# Nanobody variants against a Rhodobacterales copper-binding protein

The nanobody covers a patch of strands and adjoining loops on a copper-binding protein from Rhodobacterales. This surface combines aromatic and aliphatic side chains with accessible backbone groups and an aspartate.

Target sequence: MRNIRFALASAAFLTGASGALAEVHEVQILNGAYFPPTVYAKTGDSIVFYNASFSEHVVGAPTKEWSSDKIPVDGSFTLLLDETTPARFEGEAHDATYMEGEIVLTAVVN

Starting nanobody: DVQLQASGGGSVQAGGSLRLSCVASQNIFGFVILGWYRQVPGSQRERVALIVDTITQYAGSVEGRFTISRDNAKNSIYLQMNNLKPEDSAVYYCRALGLLSYWGQGTQVTVSS

The predicted pose of the binder on its target:
């Protein structure tokens, strides 16, 4: 698994069927917080975590269902959302400050 | 297509100040991230200061001494550098990041003891 992409301006390439197009949401990793701290999204969307902080960062679910590798400064990590994605994500700032964010999923209707 | 032009570099004695300016050829309102980076020959370009939306962030080595700011009316980004040290000598680059990433030409800062 590689995390070495310069992920700026990564557009999701989607093979969307006859439904709504999946969206890509950006979350900026700051020196102690995520911006925005809450992402409103749908199943099938992606979140791109961009490291706008001054140190490498690991983001993941508190329950360990997913975790990035170390994201270098100016690097990114992409999370594909599905129905099982936990509602929260967390990380630790360089100074050990706890960082937390939230994913609010709206259900895909049938 | 966005062009960035950095200026304001020069030679200064330790303890001195310089103000770098970076003028964009177009409206910079659409860029979420604006920043200053620096590079010493033989090293990777390092991040010095960022504005993310309205939030400013700094490398630890410059915090308290450097201030990044923007003037949207002038399509400009600034770096006020106070209490300069020889370690601050580098080529400084401005950057605007939105849908695409744009870099300015470098401006040399030289701090002598």
């Amino acid at each position: 698994m590689r995390n070495i992409r310069f992920a700026l301006a990564s557009a999701a390439f989607l093979t969307g069927a006859s439904g709504a197009l999946a969206e890509v949401h950006e979350v900026q990793i700051l020196n102690g917080a995520y911006f925005p701290p809450t992402v409103y999204a749908k199943t099938g969307d992606s979140i791109v975590f961009y490291n706008a902080s001054f140190s490498e960062h690991v983001v993941g679910a508190p329950t360990k269902e997913w975790s990035s590798d170390k994201i270098p400064v100016d690097g990114s990590f992409t999370l594909l959302l599905d129905e099982t994605t936990p509602a929260r994500f967390e990380g630790e700032a360089h100074d050990a400050t706890y960082m937390e964010g939230e994913i609010v999923l709206t259900a895909v209707v049938n | 297509d966005v062009q960035l032009q950095a200026s304001g570099g020069g030679s200064v004695q330790a303890g001195g100040s310089l103000r770098l300016s970076c003028v964009a050829s177009q409206n910079i309102f659409g860029f979420v991230i604006l920043g200053w980076y620096r590079q010493v020959p033989g090293s990777q370009r390092e991040r010095v200061a960022l504005i993310v939306d309205t939030i400013t962030q700094y490398a630890g080595s410059v915090e308290g001494r450097f201030t990044i700011s923007r003037d949207n009316a002038k399509n400009s980004i600034y770096l006020q550098m106070n209490n300069l040290k020889p370690e601050d000598s580098a080529v400084y680059y401005c950057r605007a990041l939105g849908l695409l990433s744009y870099w300015g030409q470098g401006t040399q800062v030289t701090v002598s003891s």

Residues are numbered sequentially along each chain, not by an antibody scheme. All structures and outcomes here are predictions from a model, and none has been checked by experiment.

In the starting design, the binder's CDR2 lies across target L30, N31, F35, A52 and F54, while binder I33 in CDR1 rests against target Q28 and Y50. From the binder's framework, R47 hydrogen-bonds to target Y50 and to the backbone of target N51, A52 and S53. Target D74 forms salt bridges with binder R47 and R95 and a hydrogen bond with binder Y37. Every mutation is in the binder, and each variant is built on and compared with the incumbent, the best design so far.

1. Q57->S makes the modelled interaction much weaker. In CDR2, the glutamine lies against target L30, N31 and F54 and hydrogen-bonds to the backbone of target N31 and A52. Serine is probably too short to span that distance, although the variant has no reliable pose in which to check this.

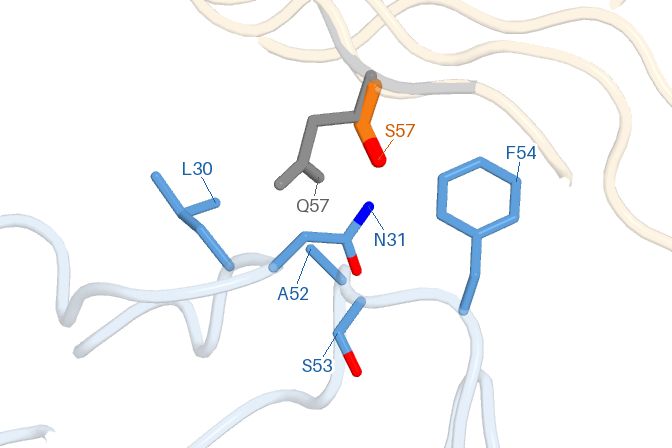
Q57->S is laid onto the earlier design's pose, with the old side chain in gray, the new one in orange and target L30, N31, A52, S53 and F54 in blue. Each close-up shows one of several predicted models, with close polar atoms joined by dashes; the text goes by what most predictions agree on, which may be fewer bonds.

2. L50->Y scores far below the starting design. This CDR2 leucine sits against target A52, and with tyrosine in its place the model cannot position the binder with confidence. A large ring may be hard to accommodate so close to the target loop.

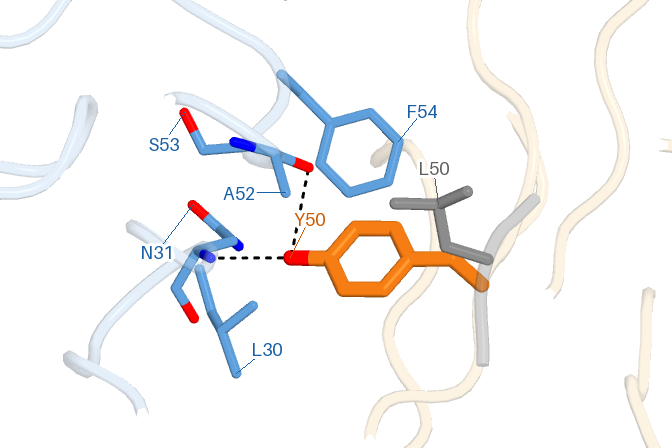
L50->Y is shown with target L30, N31, A52, S53 and F54.

3. Y58->P is predicted to be strongly deleterious. The CDR2 tyrosine only grazes target N31 and F54, yet the proline variant yields no dependable complex. Proline restricts the backbone and removes an amide hydrogen, so it may distort the segment that carries binder Q57 and A59.

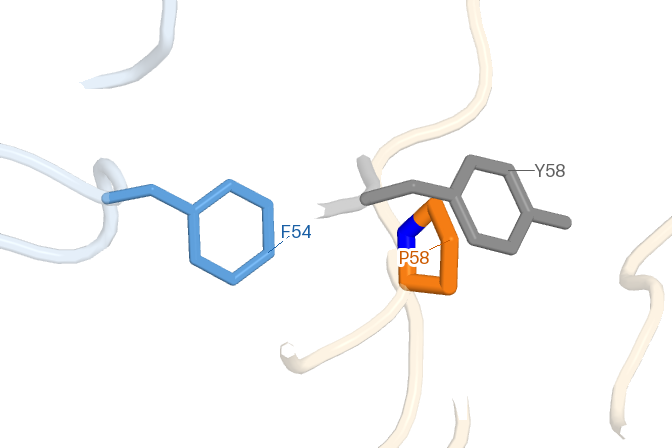
Y58->P appears beside target F54.

4. L97->I is predicted to be neutral, and the starting design remains the incumbent. The CDR3 leucine leans on target Y50, whereas isoleucine hardly reaches the ring. That hydrophobic contact therefore seems to contribute little.

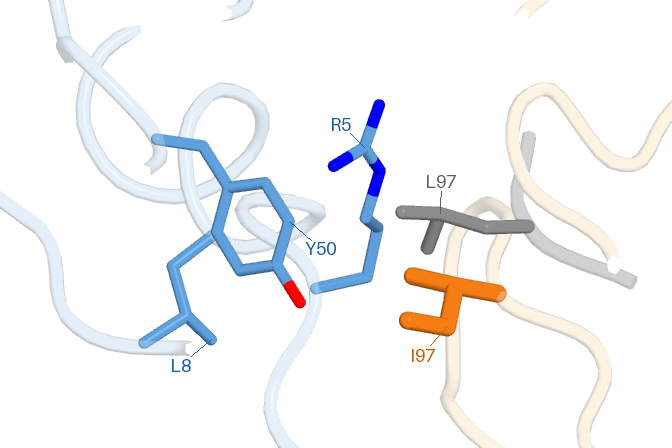
L97->I is drawn with target R5, L8 and Y50.

5. Y58->Q outperforms the starting design by a wide margin in silico and becomes the incumbent. Tyrosine brushes target N31 and F54, and glutamine brushes only F54, so direct contact does not explain the gain. The whole pose shifts, however. Binder V52 moves from target Q28 to F35, binder L50 leaves target A52, and binder R47 loses its hydrogen bond to target Y50. The benefit may come from how CDR2 as a whole settles on the surface.

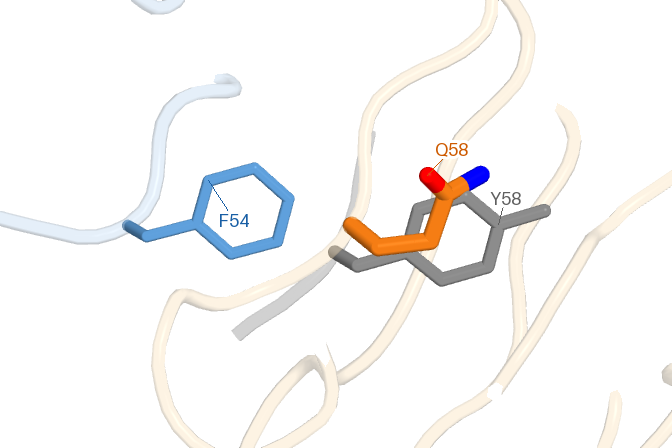
Y58->Q is shown next to target F54.

6. With A59->P, the modelled interaction gets far weaker. The small CDR2 alanine rests on the ring of target F54, and the proline variant has no trustworthy placement. As at binder position 58, the backbone constraint is a plausible cause.

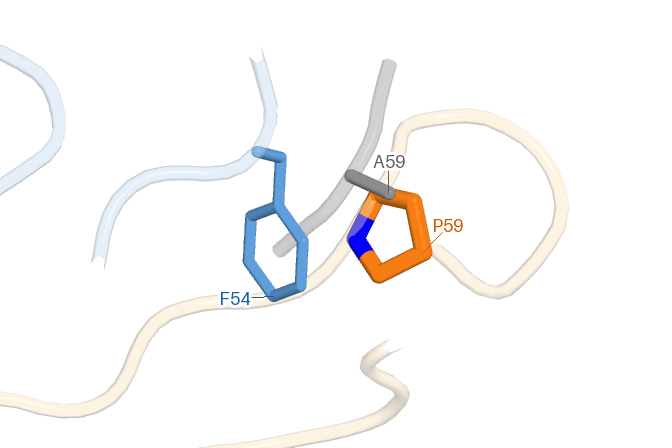
The close-up shows A59->P and target F54.

7. L50->F underperforms the incumbent in silico. In the shifted pose the leucine contacts target F54, and phenylalanine extends this to target L30 and A52. Touching more of the target does not help here, possibly because the rigid ring crowds the neighbouring interactions.

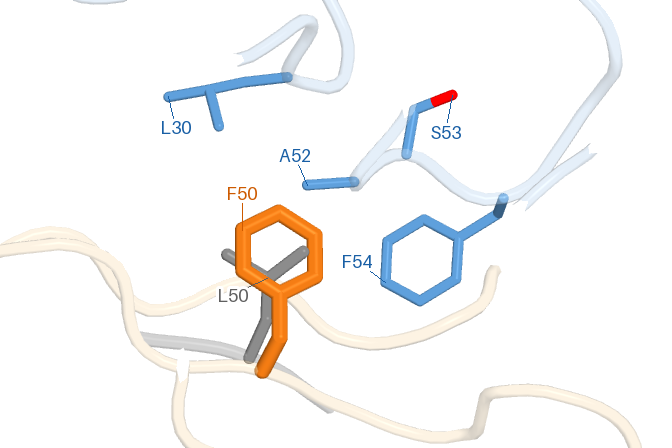
L50->F is shown among target L30, A52, S53 and F54.

8. L97->Q is predicted to be beneficial and is carried forward. Leucine offers target Y50 only nonpolar contact, while glutamine hydrogen-bonds to it. Elsewhere, binder L50 gains contact with target L30, and binder R47 loses its bond to the backbone of target N51. Taken with the neutral isoleucine variant, this suggests that the tyrosine, whose hydroxyl can donate or accept a hydrogen bond, is better served here by a polar partner.

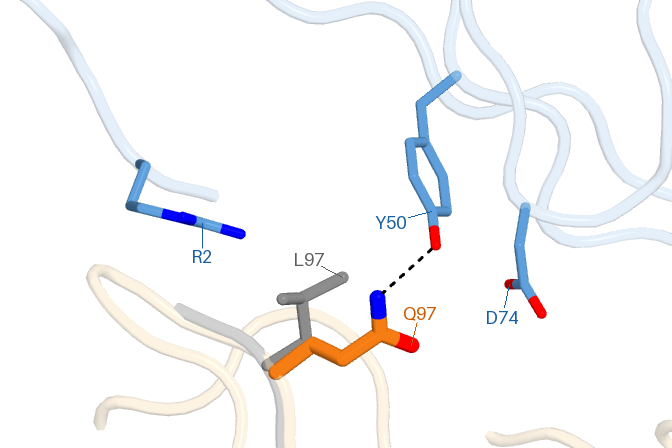
L97->Q appears with target R2, Y50 and D74.

9. F29->L + L50->V + L99->T scores above the incumbent, and all three mutations are kept. Binder positions 29 in CDR1 and 99 in CDR3 have no persistent contact with the target before or after. At binder position 50, valine keeps the contact with target F54 and gives up the one with L30. The pose shifts, and binder R47 regains its bond to the backbone of target N51. A smaller residue at position 50 may let the target loop sit better, but the three effects cannot be separated.

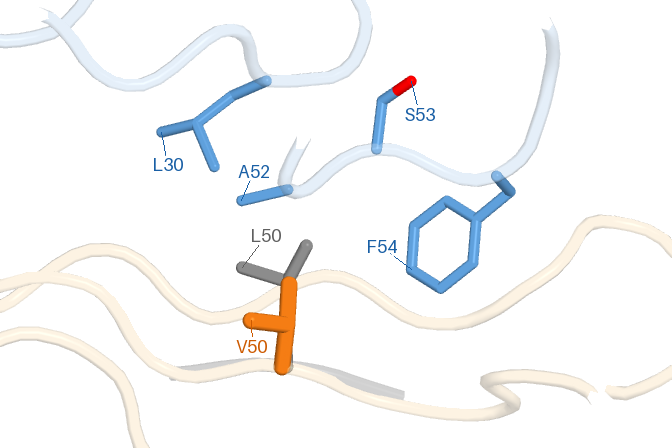
L50->V is drawn with target L30, A52, S53 and F54.

10. Q57->N weakens the modelled interaction. Asparagine still hydrogen-bonds to the backbone of target N31 and still lies against N31 and F54, so the contacts alone do not account for the loss. Being one methylene shorter, it may reach the same partners with poorer geometry.

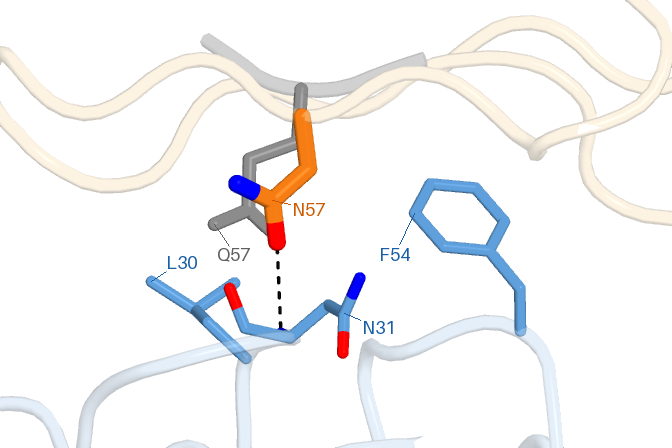
Q57->N is shown with target L30, N31 and F54.

11. V32->L + V50->L + Q57->A scores far below the incumbent. Binder position 32 in CDR1 touches target Q28 with either side chain, and binder position 50 switches from target F54 to A52. Alanine at binder position 57 still meets target F54 but loses both the packing and the backbone hydrogen bond at target N31. Binder I33 also leaves target Q28, while binder R47 gains a bond to target Y50. The missing amide is a likely contributor, given the serine variant, though it is not isolated here.

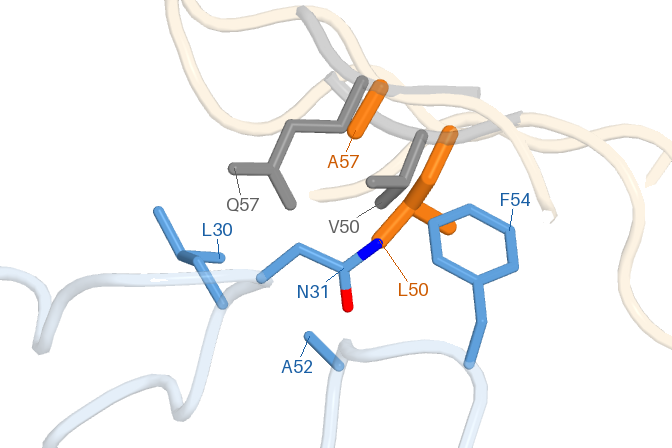
Q57->A + V50->L are shown with target L30, N31, A52 and F54.

12. Q57->P is predicted to be highly deleterious. The model finds no convincing arrangement for this complex. Proline has no side-chain group to replace the glutamine's hydrogen bond to the backbone of target N31, and it may also bend CDR2 away from target F54.

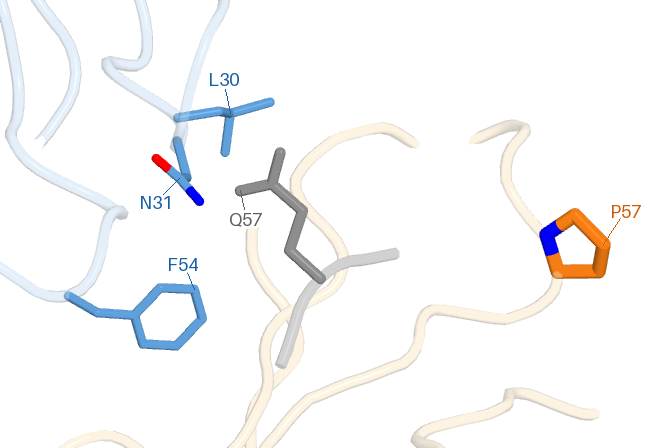
Q57->P is laid onto the earlier design's pose beside target L30, N31 and F54.

13. V52->I + D53->N + I55->N greatly underperforms in silico. In the incumbent, all three CDR2 residues touch target F35. Binder V52 and I55 also cover target L30, and V52 reaches target Q28. The variant's pose is too uncertain to read. Replacing isoleucine with a polar amide on this hydrophobic patch could be costly, but so could the added bulk at binder position 52 or the lost charge at 53.

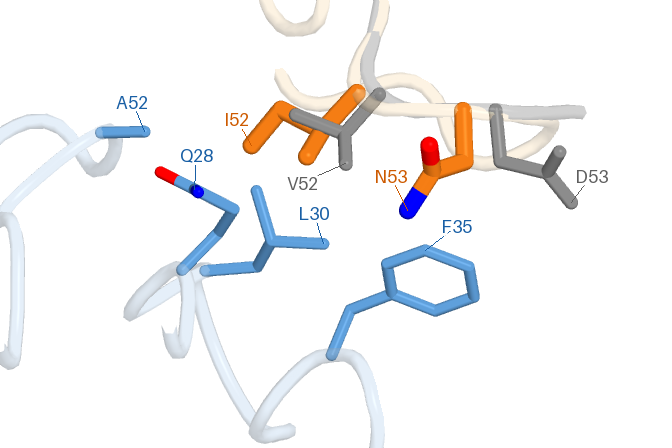
V52->I + D53->N are laid onto the earlier design's pose with target Q28, L30, F35 and A52.

14. With R95->L, the modelled interaction gets weaker. The CDR3 arginine forms a salt bridge with target D74 and a hydrogen bond with target Y50, whereas leucine makes no lasting contact. The position appears to need a long, positively charged side chain to serve both partners.

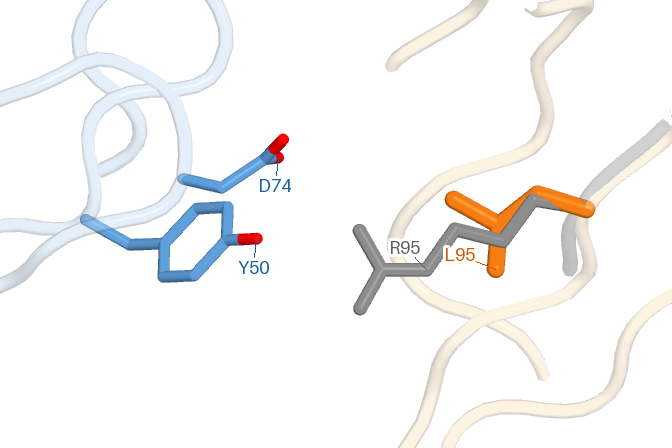
R95->L is drawn with target Y50 and D74.

15. I33->V scores level with the incumbent and is not kept. Isoleucine spans target Q28 and Y50, while the shorter valine reaches only Q28. Target Y50 meanwhile gains a hydrogen bond from binder R47 and packing from binder Q97, which may offset the loss.

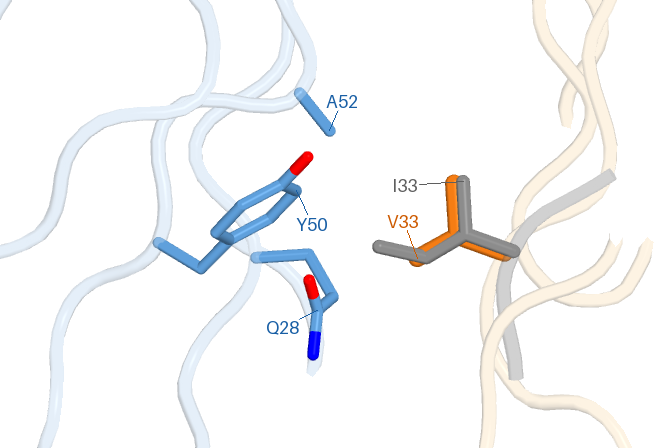
I33->V appears with target Q28, Y50 and A52.

16. T54->D leaves the modelled interaction about the same, and threonine stays. Neither residue at this CDR2 position touches the target consistently, which is probably why the added negative charge makes little difference.

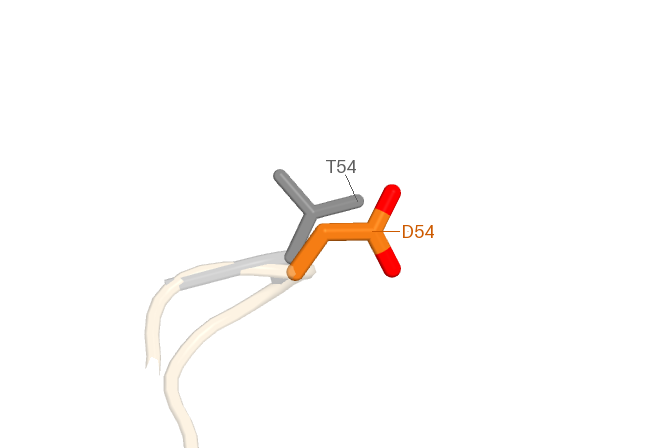
T54->D is shown with no target residue close enough to be drawn.

17. Q58->L is predicted to be strongly deleterious. Both side chains merely skim target F54, so direct contact again fails to explain a large effect at this position. Binder V52 loses target F35, while binder Q57 gains contact with target L30 and a hydrogen bond to N31, and binder R47 bonds to target Y50. The changes at F35 and Y50 reverse those seen with Y58->Q, hinting that glutamine acts through the seating of the binder.

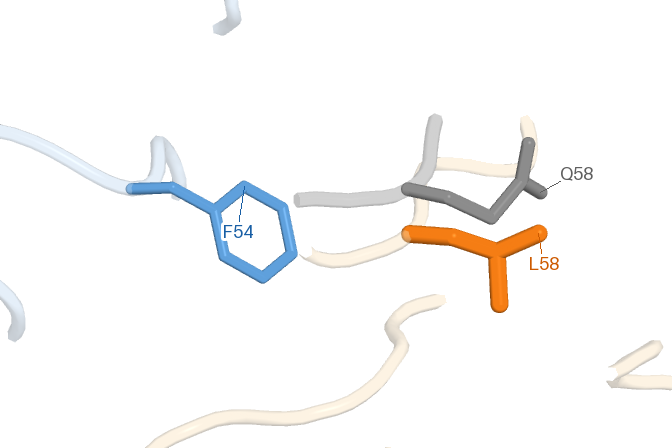
Q58->L is shown beside target F54.

18. I55->P + Q57->L + A59->G makes the modelled interaction much weaker. No well-defined complex emerges. In the incumbent, binder I55 covers target L30 and F35, binder Q57 bonds to the backbone of target N31, and binder A59 rests on target F54. Leucine cannot supply that side-chain bond, glycine lacks the alanine's methyl group, and proline may reshape the loop, so any of the three could contribute.

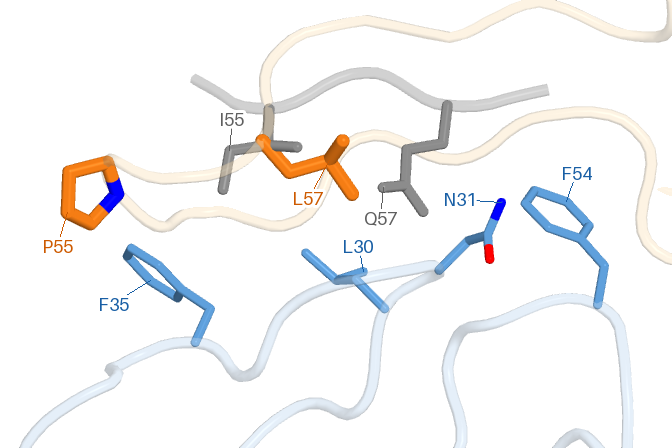
Q57->L + I55->P are laid onto the earlier design's pose with target L30, N31, F35 and F54.

19. V50->Y scores far below the incumbent. Valine touches only target F54, while tyrosine adds target L30 and A52 and a hydrogen bond to the backbone of N31. Binder R47, however, loses its bond to the backbone of target N51. As with the earlier aromatic variants at this position, the likeliest reading is that the ring costs more in fit than its extra contacts return.

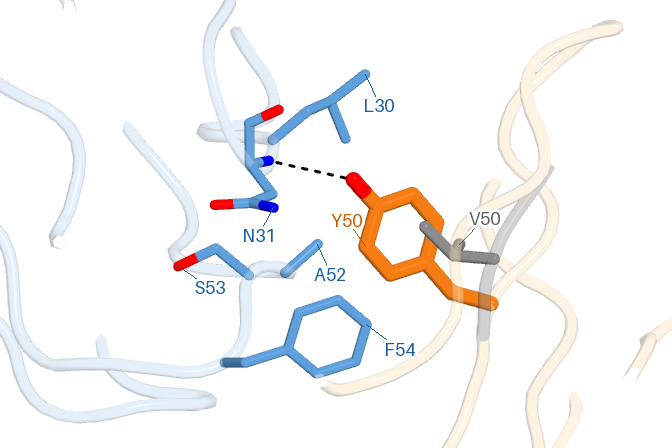
V50->Y is drawn among target L30, N31, A52, S53 and F54.

The best design overall is variant 9, which carries F29->L + L50->V + Y58->Q + L97->Q + L99->T relative to the start. Its modelled interaction is far stronger than that of the starting design, and its interface is predicted with confidence.

Final nanobody: DVQLQASGGGSVQAGGSLRLSCVASQNILGFVILGWYRQVPGSQRERVAVIVDTITQQAGSVEGRFTISRDNAKNSIYLQMNNLKPEDSAVYYCRAQGTLSYWGQGTQVTVSS

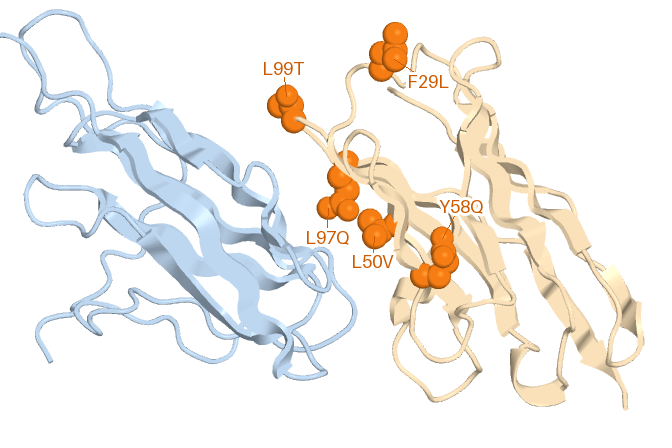
The whole final complex is shown with the target in pale blue, the binder in pale orange and the side chains that differ from the start as orange spheres.

Against this target, the predictions favor a binder that combines compact hydrophobic residues with long polar ones. Binder V52 and I55 cover target L30 and F35, binder V50 and A59 meet target F54, and binder V32 and I33 lie against target Q28. Among the polar residues, glutamine is the best of those tried at binder position 57, where it reaches the backbone of target N31. Binder R47, which is never varied, holds the backbone of target N51 to S53 and joins binder Y37 and R95 around target D74. Arginine at binder position 95 and glutamine at 97, both hydrogen-bonded to target Y50, are each preferred to leucine. Glutamine is also strongly favored at binder position 58, despite making almost no contact.

The predictions tolerate valine at binder position 33 and aspartate at 54. They disfavor aromatic rings at 50, proline anywhere from 57 to 59, a shorter side chain at 57, tyrosine or leucine at 58, and loss of the arginine at 95.